Biochemist: The target is a DUF3168 domain-containing protein from Elizabethkingia: MNSQQLNSVTYKILNKSSELVTTLGGSIYKGNFRPTDSLKDDICVNVLALTDRSPQIGIANINIYVADQKQTIYGKENNVPNYSRLSQLSDLVEKALNDGLTDPEFENIGFSILENRDFQNEGNTRPEHYQNIRVQYIIT

The starting design is a 66-residue minibinder: MTEIEKLAAAFYLMAFENGDKGIAIYDGKTVKLKYAKGKKEEVSYEEFKRRMEKYLKEKEEREKKQ

The predicted pose of the binder on its target:
Amino acid sequence: MNSQQLNSVTYKILNKSSELVTTLGGSIYKGNFRPTDSLKDDICVNVLALTDRSPQIGIANINIYVADQKQTIYGKENNVPNYSRLSQLSDLVEKALNDGLTDPEFENIGFSILENRDFQNEGNTRPEHYQNIRVQYIIT
Amino acid sequence: MTEIEKLAAAFYLMAFENGDKGIAIYDGKTVKLKYAKGKKEEVSYEEFKRRMEKYLKEKEEREKKQ
């Protein structure tokens, strides 16, 4: 398997979750094709590394982009993370990955979640944060 | 490979040897272990490390004894 095929696997696993897709509202992108002016909550999937020997070991990021909430602090408007929605969508991504664990289409693919934390996204015109979920794949 | 990457790969291999498929979920403090056959548990990182290092040592010893 190559890294583009692994990206497509991750994309397919996430899109098989109708609850995730419906709740997200935006799009799931493979790679850096999310527009920087997107006003939608979106997901990007990026395979960072994949070994060439069996069992192959891969690393991918799943980034969930969510609009900030406005909050007034000491008379000033601030953009703060929407932790509730980031958590909700993160849980739905985890559920989609778990469902893939038992799906016969992905029987030769194992995965683990190694990191799950939020970051401010300074690269989009919308004030937003993203949840970074780091996935390790084992492919037999 | 980082330590957590090695330990998660070991967990997959251990589950695979027992005819199962396992996923490890690390949140920076604890590790949730899930199996395709439905079993779930949550352990500290240190307990996970202890179990996986034991498995790897035992696997190495088995492979030397032919």

Where do they meet?

Structural biologist: The binder's first strand pairs with the target's strand at Ile113. Its first helix lies over target residues including Ile59, Leu114 and Ile138, while its second strand and nearby loops face the target helix bearing Glu94 and Leu101. These structures, and the effect of every mutation, come from a model's predictions rather than from measurements.

Biochemist: What happens with Lys21 to Thr, in the loop before the binder's first strand?

Structural biologist: The design is less likely to bind, by the model. Lys21 rests against the target's Leu101 and hydrogen-bonds to the backbone of Leu101, Phe106 and Ile109. Threonine is probably too short to do that, though the binder's placement becomes too uncertain to read new contacts. The starting sequence remains the working design, the one the next mutation builds on.

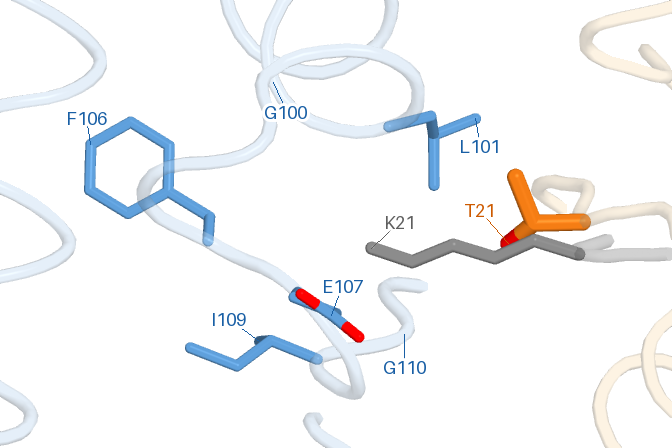
Lys21 to Thr, with the old side chain gray, the new one orange, and target residues including Leu101, Phe106 and Ile109 blue. Only one of the repeated predictions is pictured each time, with dashes for its possible hydrogen bonds; some don't hold up in repeat predictions, and the text doesn't count them.

Biochemist: And Tyr26 to Phe, in the first strand?

Structural biologist: The model makes this one more likely to bind, and Phe26 enters the working design. Either residue pairs its backbone with the target's Ile113 and touches Leu114, which binder Ile4 now also meets. Dropping the hydroxyl may suit that nonpolar neighbor, but the ring's own contacts don't explain the gain.

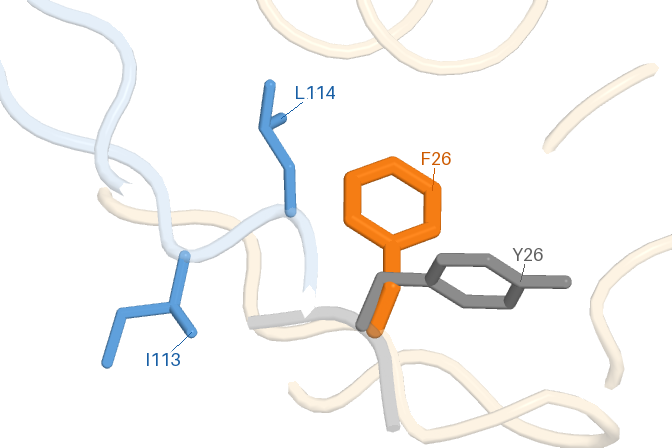
Tyr26 to Phe beside the target's Ile113 and Leu114.

Biochemist: What about Ile4 to Val in the first helix, together with Lys21 to Gln?

Structural biologist: Binding is predicted to be far less likely, so neither is kept. Ile4 touches the target's Leu114 and Lys21 bonds to its backbone, but the mutant has no reliable placement to compare. Losing lysine's charge is a plausible cause, given the threonine result, although the smaller valine could contribute.

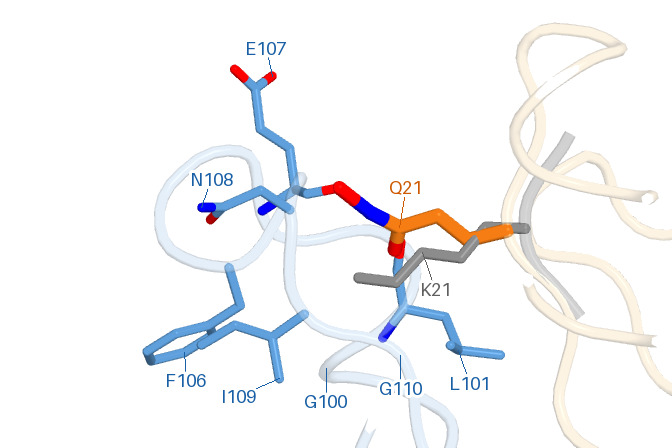
Lys21 to Gln, with target residues including Leu101, Phe106 and Ile109.

Biochemist: How does Ile25 to Tyr fare, in the first strand?

Structural biologist: It is less likely to bind in the prediction, and Ile25 stays. Tyrosine retains isoleucine's contacts with the target's Glu94 and Ile113 and adds a hydrogen bond to Asn98. The contacts don't account for the decline; perhaps fitting the larger ring costs more than that bond returns.

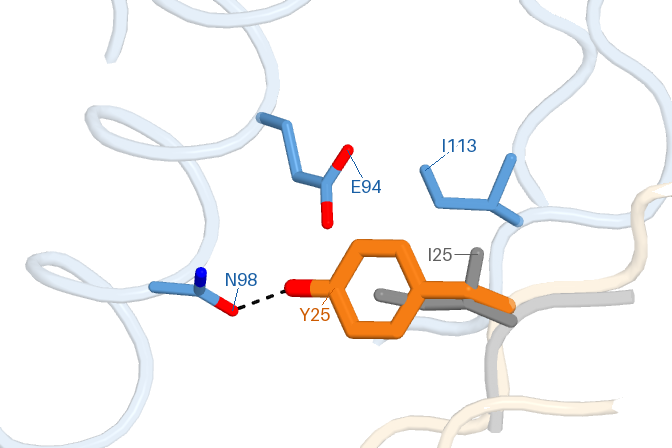
Ile25 to Tyr near the target's Glu94, Asn98 and Ile113.

Biochemist: And Val43 to Ile, in the third strand?

Structural biologist: The modelled chance of binding is about the same. Neither side chain makes lasting contact with the target, and the working design keeps valine.

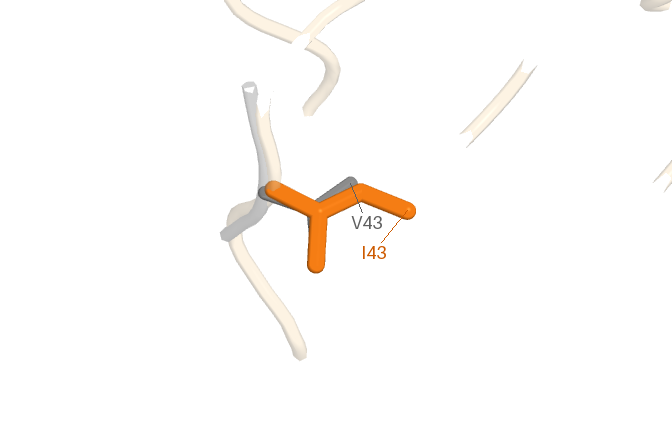
Val43 to Ile, with no target residue close enough to draw.

Biochemist: What does Lys34 to Arg do in the second strand?

Structural biologist: It leaves the design about as likely to bind, by the model. Lysine's salt bridge to the target's Glu94 gives way to glancing contacts with Asn98 and Leu101. Binder Lys32 picks up a bridge to Glu94, which may compensate. Lys34 is retained.

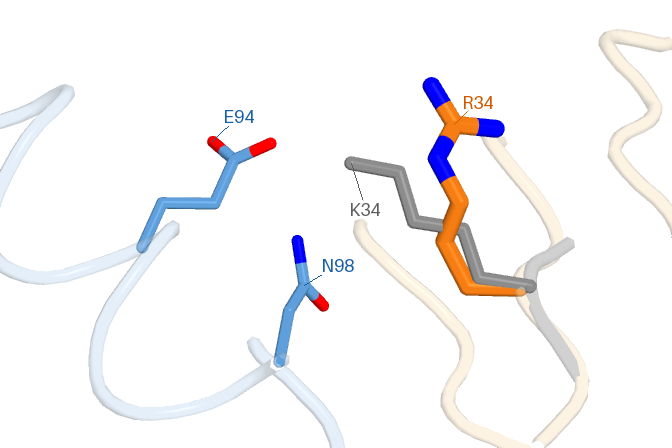
Lys34 to Arg with the target's Glu94 and Asn98.

Biochemist: How about Ile4 to Lys in the first helix, plus Ile23 to Met in the first strand?

Structural biologist: This design is far more likely to bind, according to the model, and both mutations carry forward. Where Ile4 simply leans on the target's Leu114, lysine hydrogen-bonds to that residue's backbone and forms a salt bridge with Glu115. Met23 keeps isoleucine's contacts with target Leu101 and Phe111, gives up Ser112, and reaches Leu97 and Asn98. The bridge from binder Lys32 to target Glu94 also appears. Both charge pairing and better nonpolar packing could help, but their shares can't be separated.

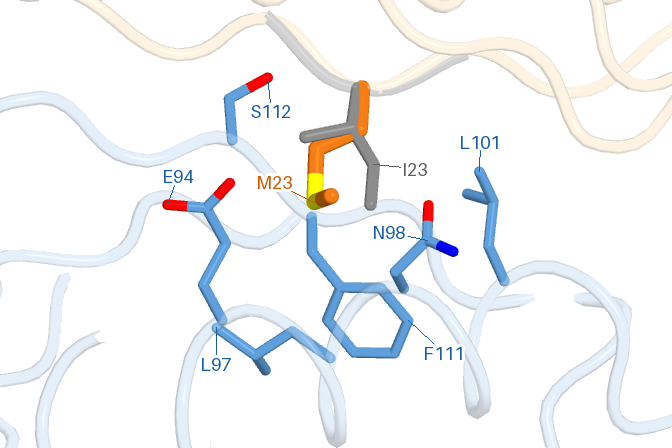
Ile23 to Met among target residues including Leu97, Asn98, Leu101 and Phe111.

Biochemist: Back in the loop, what comes of Lys21 to Arg?

Structural biologist: Predicted binding hardly changes, so lysine stays. Arginine preserves the packing on target Leu101 and the bonds to the backbone of Phe106 and Ile109, adding a bond to Leu101's backbone and contact with Glu107. Either long, positive side chain seems able to serve these backbone oxygens.

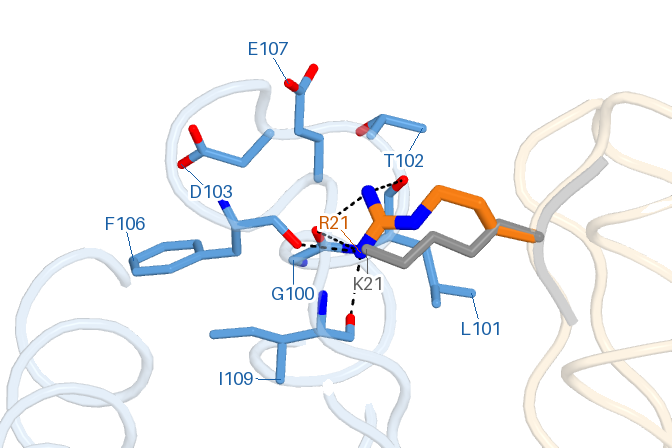
Lys21 to Arg, with target residues including Leu101, Phe106, Glu107 and Ile109.

Biochemist: And Gly22 to Tyr, where the first strand begins?

Structural biologist: The model finds binding far less likely, and glycine is kept. Both residues only graze the target's Leu101 and Phe111, and binder Tyr12 and Phe16 even gain contact with target Thr140, so the contacts offer no explanation. Glycine may permit a backbone shape or a close fit that tyrosine cannot.

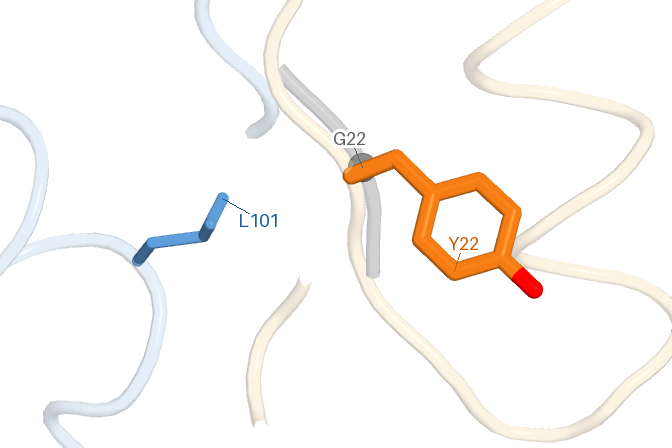
Gly22 to Tyr next to the target's Leu101.

Biochemist: What if Lys21 to Tyr is combined with Lys34 to His?

Structural biologist: That design is less likely to bind, by the model, and both lysines remain. Tyr21 still lies against target Leu101 but loses the bonds to the backbone of Phe106 and Ile109. His34 trades the salt bridge with target Glu94 for a hydrogen bond to Asn98. Either loss could matter.

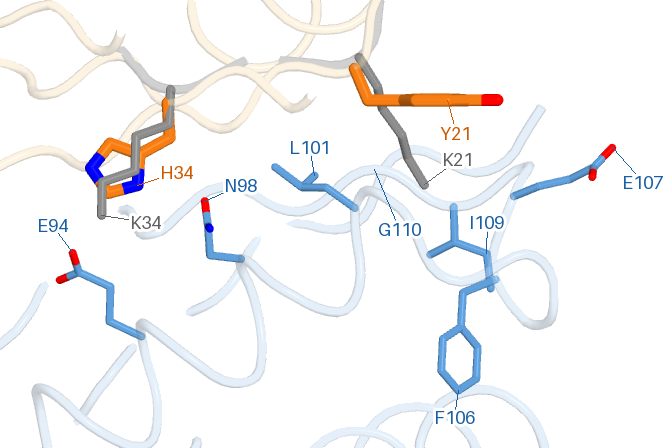
Lys21 to Tyr and Lys34 to His, with target residues including Glu94, Asn98, Leu101 and Phe106.

Biochemist: What about Ala9 to Asn, in the first helix?

Structural biologist: Binding comes out about equally likely in the prediction. Like alanine, asparagine only brushes the target's Ile57, Gln136 and Ile138, and its amide gains no hydrogen bond to them. Ala9 stays.

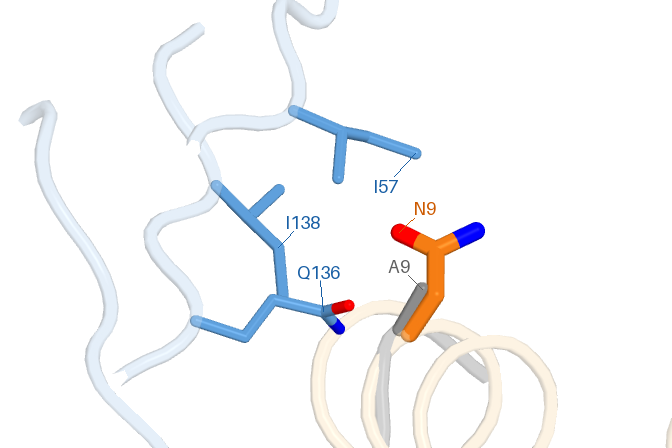
Ala9 to Asn near the target's Ile57, Gln136 and Ile138.

Biochemist: How does Met23 to Leu compare with the working design?

Structural biologist: It is far less likely to bind, the model says, so methionine stays. Leucine still meets the target's Asn98, Leu101 and Phe111, but touches Ser112 instead of Leu97, as isoleucine does. Binder Lys32 also loses its bridge to target Glu94. Hydrophobicity alone seems insufficient: methionine's flexible, unbranched chain probably reaches where a branched one cannot.

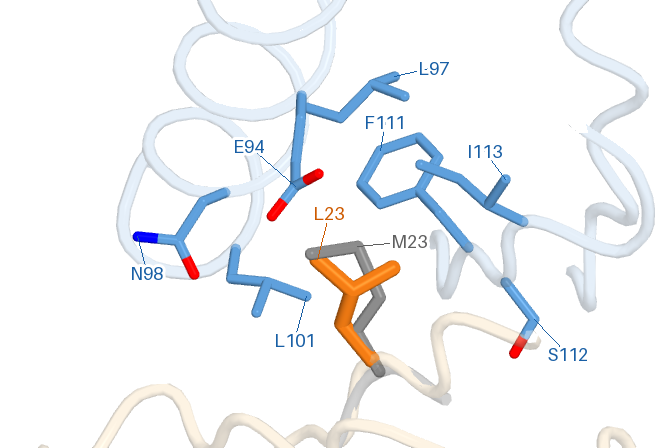
Met23 to Leu among target residues including Leu97, Leu101, Phe111 and Ser112.

Biochemist: And Glu5 to Lys, in the first helix?

Structural biologist: The charge reversal makes binding less likely in the model and is dropped. Lysine keeps the contacts with target Ile59 and Gln136, including the backbone hydrogen bond to Gln136, but loses Leu114, which binder Met1 now touches. A positive charge may be unwelcome near the target's Arg134, which pairs with Glu5 in the starting design.

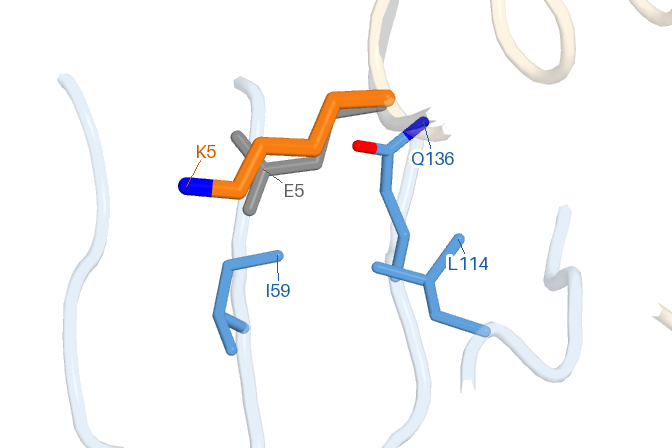
Glu5 to Lys with the target's Ile59, Leu114 and Gln136.

Biochemist: What do Lys21 to Arg and Val43 to Ile do together?

Structural biologist: The predicted likelihood of binding holds level, as it does for each alone. Arginine again adds contact with target Glu107 and a bond to Leu101's backbone, while Ile43 finds no steady partner on the target. Binder Tyr12 gains contact with target Ile109. Neither mutation is adopted.

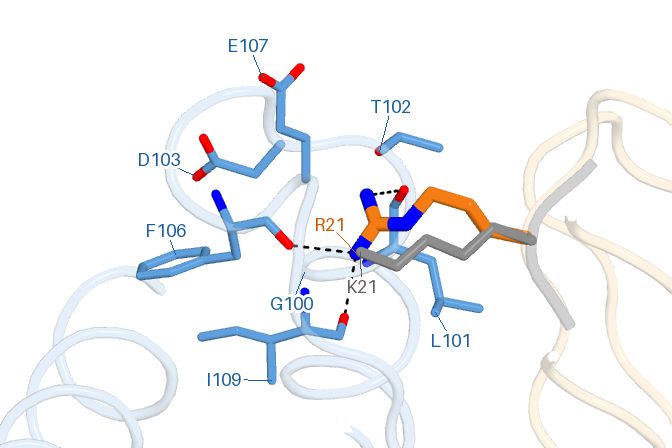
Lys21 to Arg beside target residues including Leu101, Phe106, Glu107 and Ile109.

Biochemist: What happens with Leu13 to Phe, in the first helix?

Structural biologist: By the model, binding becomes more likely, and Phe13 joins the working design. Leucine has no consistent contact with the target, whereas the ring settles against its Pro55 and Ile138. Neighboring binder Tyr12 also gains contact with target Thr140. The larger side chain apparently spans a gap to a nonpolar patch.

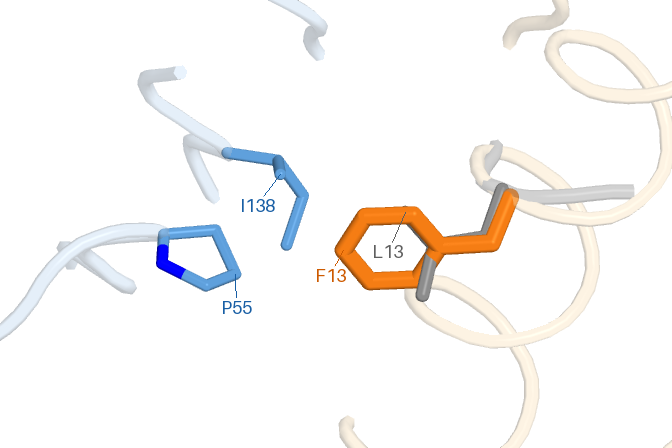
Leu13 to Phe with the target's Pro55 and Ile138.

Biochemist: And Glu5 to Gln?

Structural biologist: The model sees little difference in the chance of binding, so Glu5 remains. Glutamine keeps the target contacts at Ile59 and Gln136 and loses Leu114, just as lysine does. That suggests lysine's penalty comes from its positive charge rather than the lost contact, and that a negative charge is optional here.

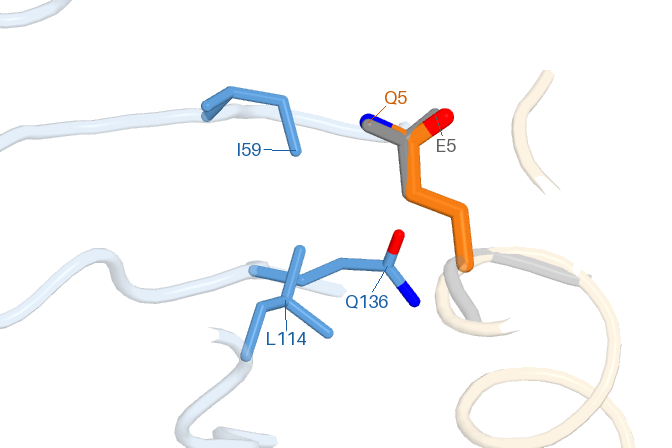
Glu5 to Gln near the target's Ile59, Leu114 and Gln136.

Biochemist: What about Met23 to Tyr?

Structural biologist: Tyrosine leaves the design far less likely to bind in the prediction, and Met23 is kept. The ring touches the target's Asn98, Leu101, Phe111 and Ser112 but, like leucine, misses Leu97. Extra bulk appears to be no substitute for methionine's shape.

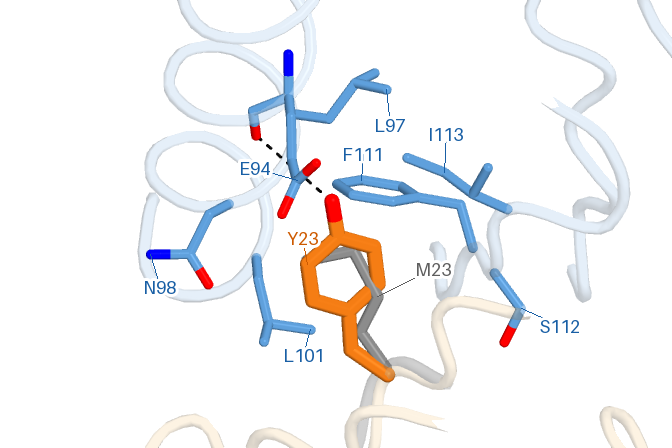
Met23 to Tyr among target residues including Leu97, Asn98, Leu101 and Phe111.

Biochemist: Which design comes out best overall?

Structural biologist: The one carrying Ile4 to Lys, Leu13 to Phe, Ile23 to Met and Tyr26 to Phe. By the model, it is far more likely to bind than the starting design, and its interface is predicted with confidence.

Its sequence is: MTEKEKLAAAFYFMAFENGDKGMAIFDGKTVKLKYAKGKKEEVSYEEFKRRMEKYLKEKEEREKKQ

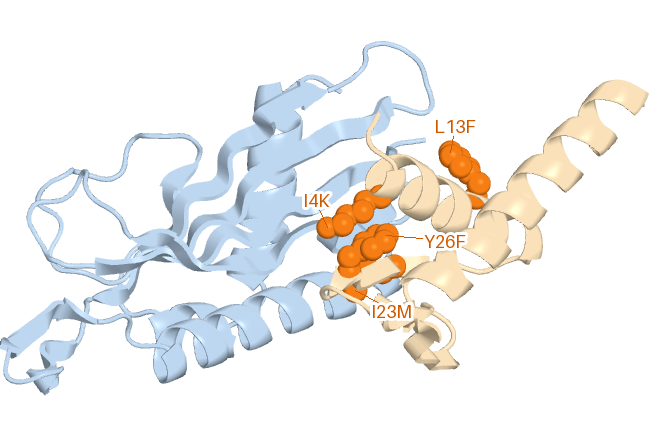
The whole final complex, with the target pale blue, the binder pale orange, and side chains that differ from the start as orange spheres.

Biochemist: So what does this target want from a binder?

Structural biologist: The predictions favor a strand that pairs with the target's Ile113 through the backbone of binder residues 24 and 26. Along it, they prefer glycine at 22, a slender methionine at 23 reaching target Leu97, isoleucine over tyrosine at 25, and phenylalanine over tyrosine at 26. Just before it, position 21 is best served by lysine or arginine bonding to the target's backbone.

On the binder's helix, they favor phenylalanine at 13 against target Pro55 and Ile138, and glutamate or glutamine at 5. Lysines at 4, 32 and 34 complement the target's Glu115 and Glu94, though Lys4's benefit is never isolated, Lys32 is never varied, and arginine does about as well at 34.

They argue against short or uncharged replacements at 21, bulk at 22, branched or aromatic side chains at 23, and positive charge at 5. Nor do they reward extra contacts as such: here a side chain's reach and shape appear to matter more than an added hydrogen bond.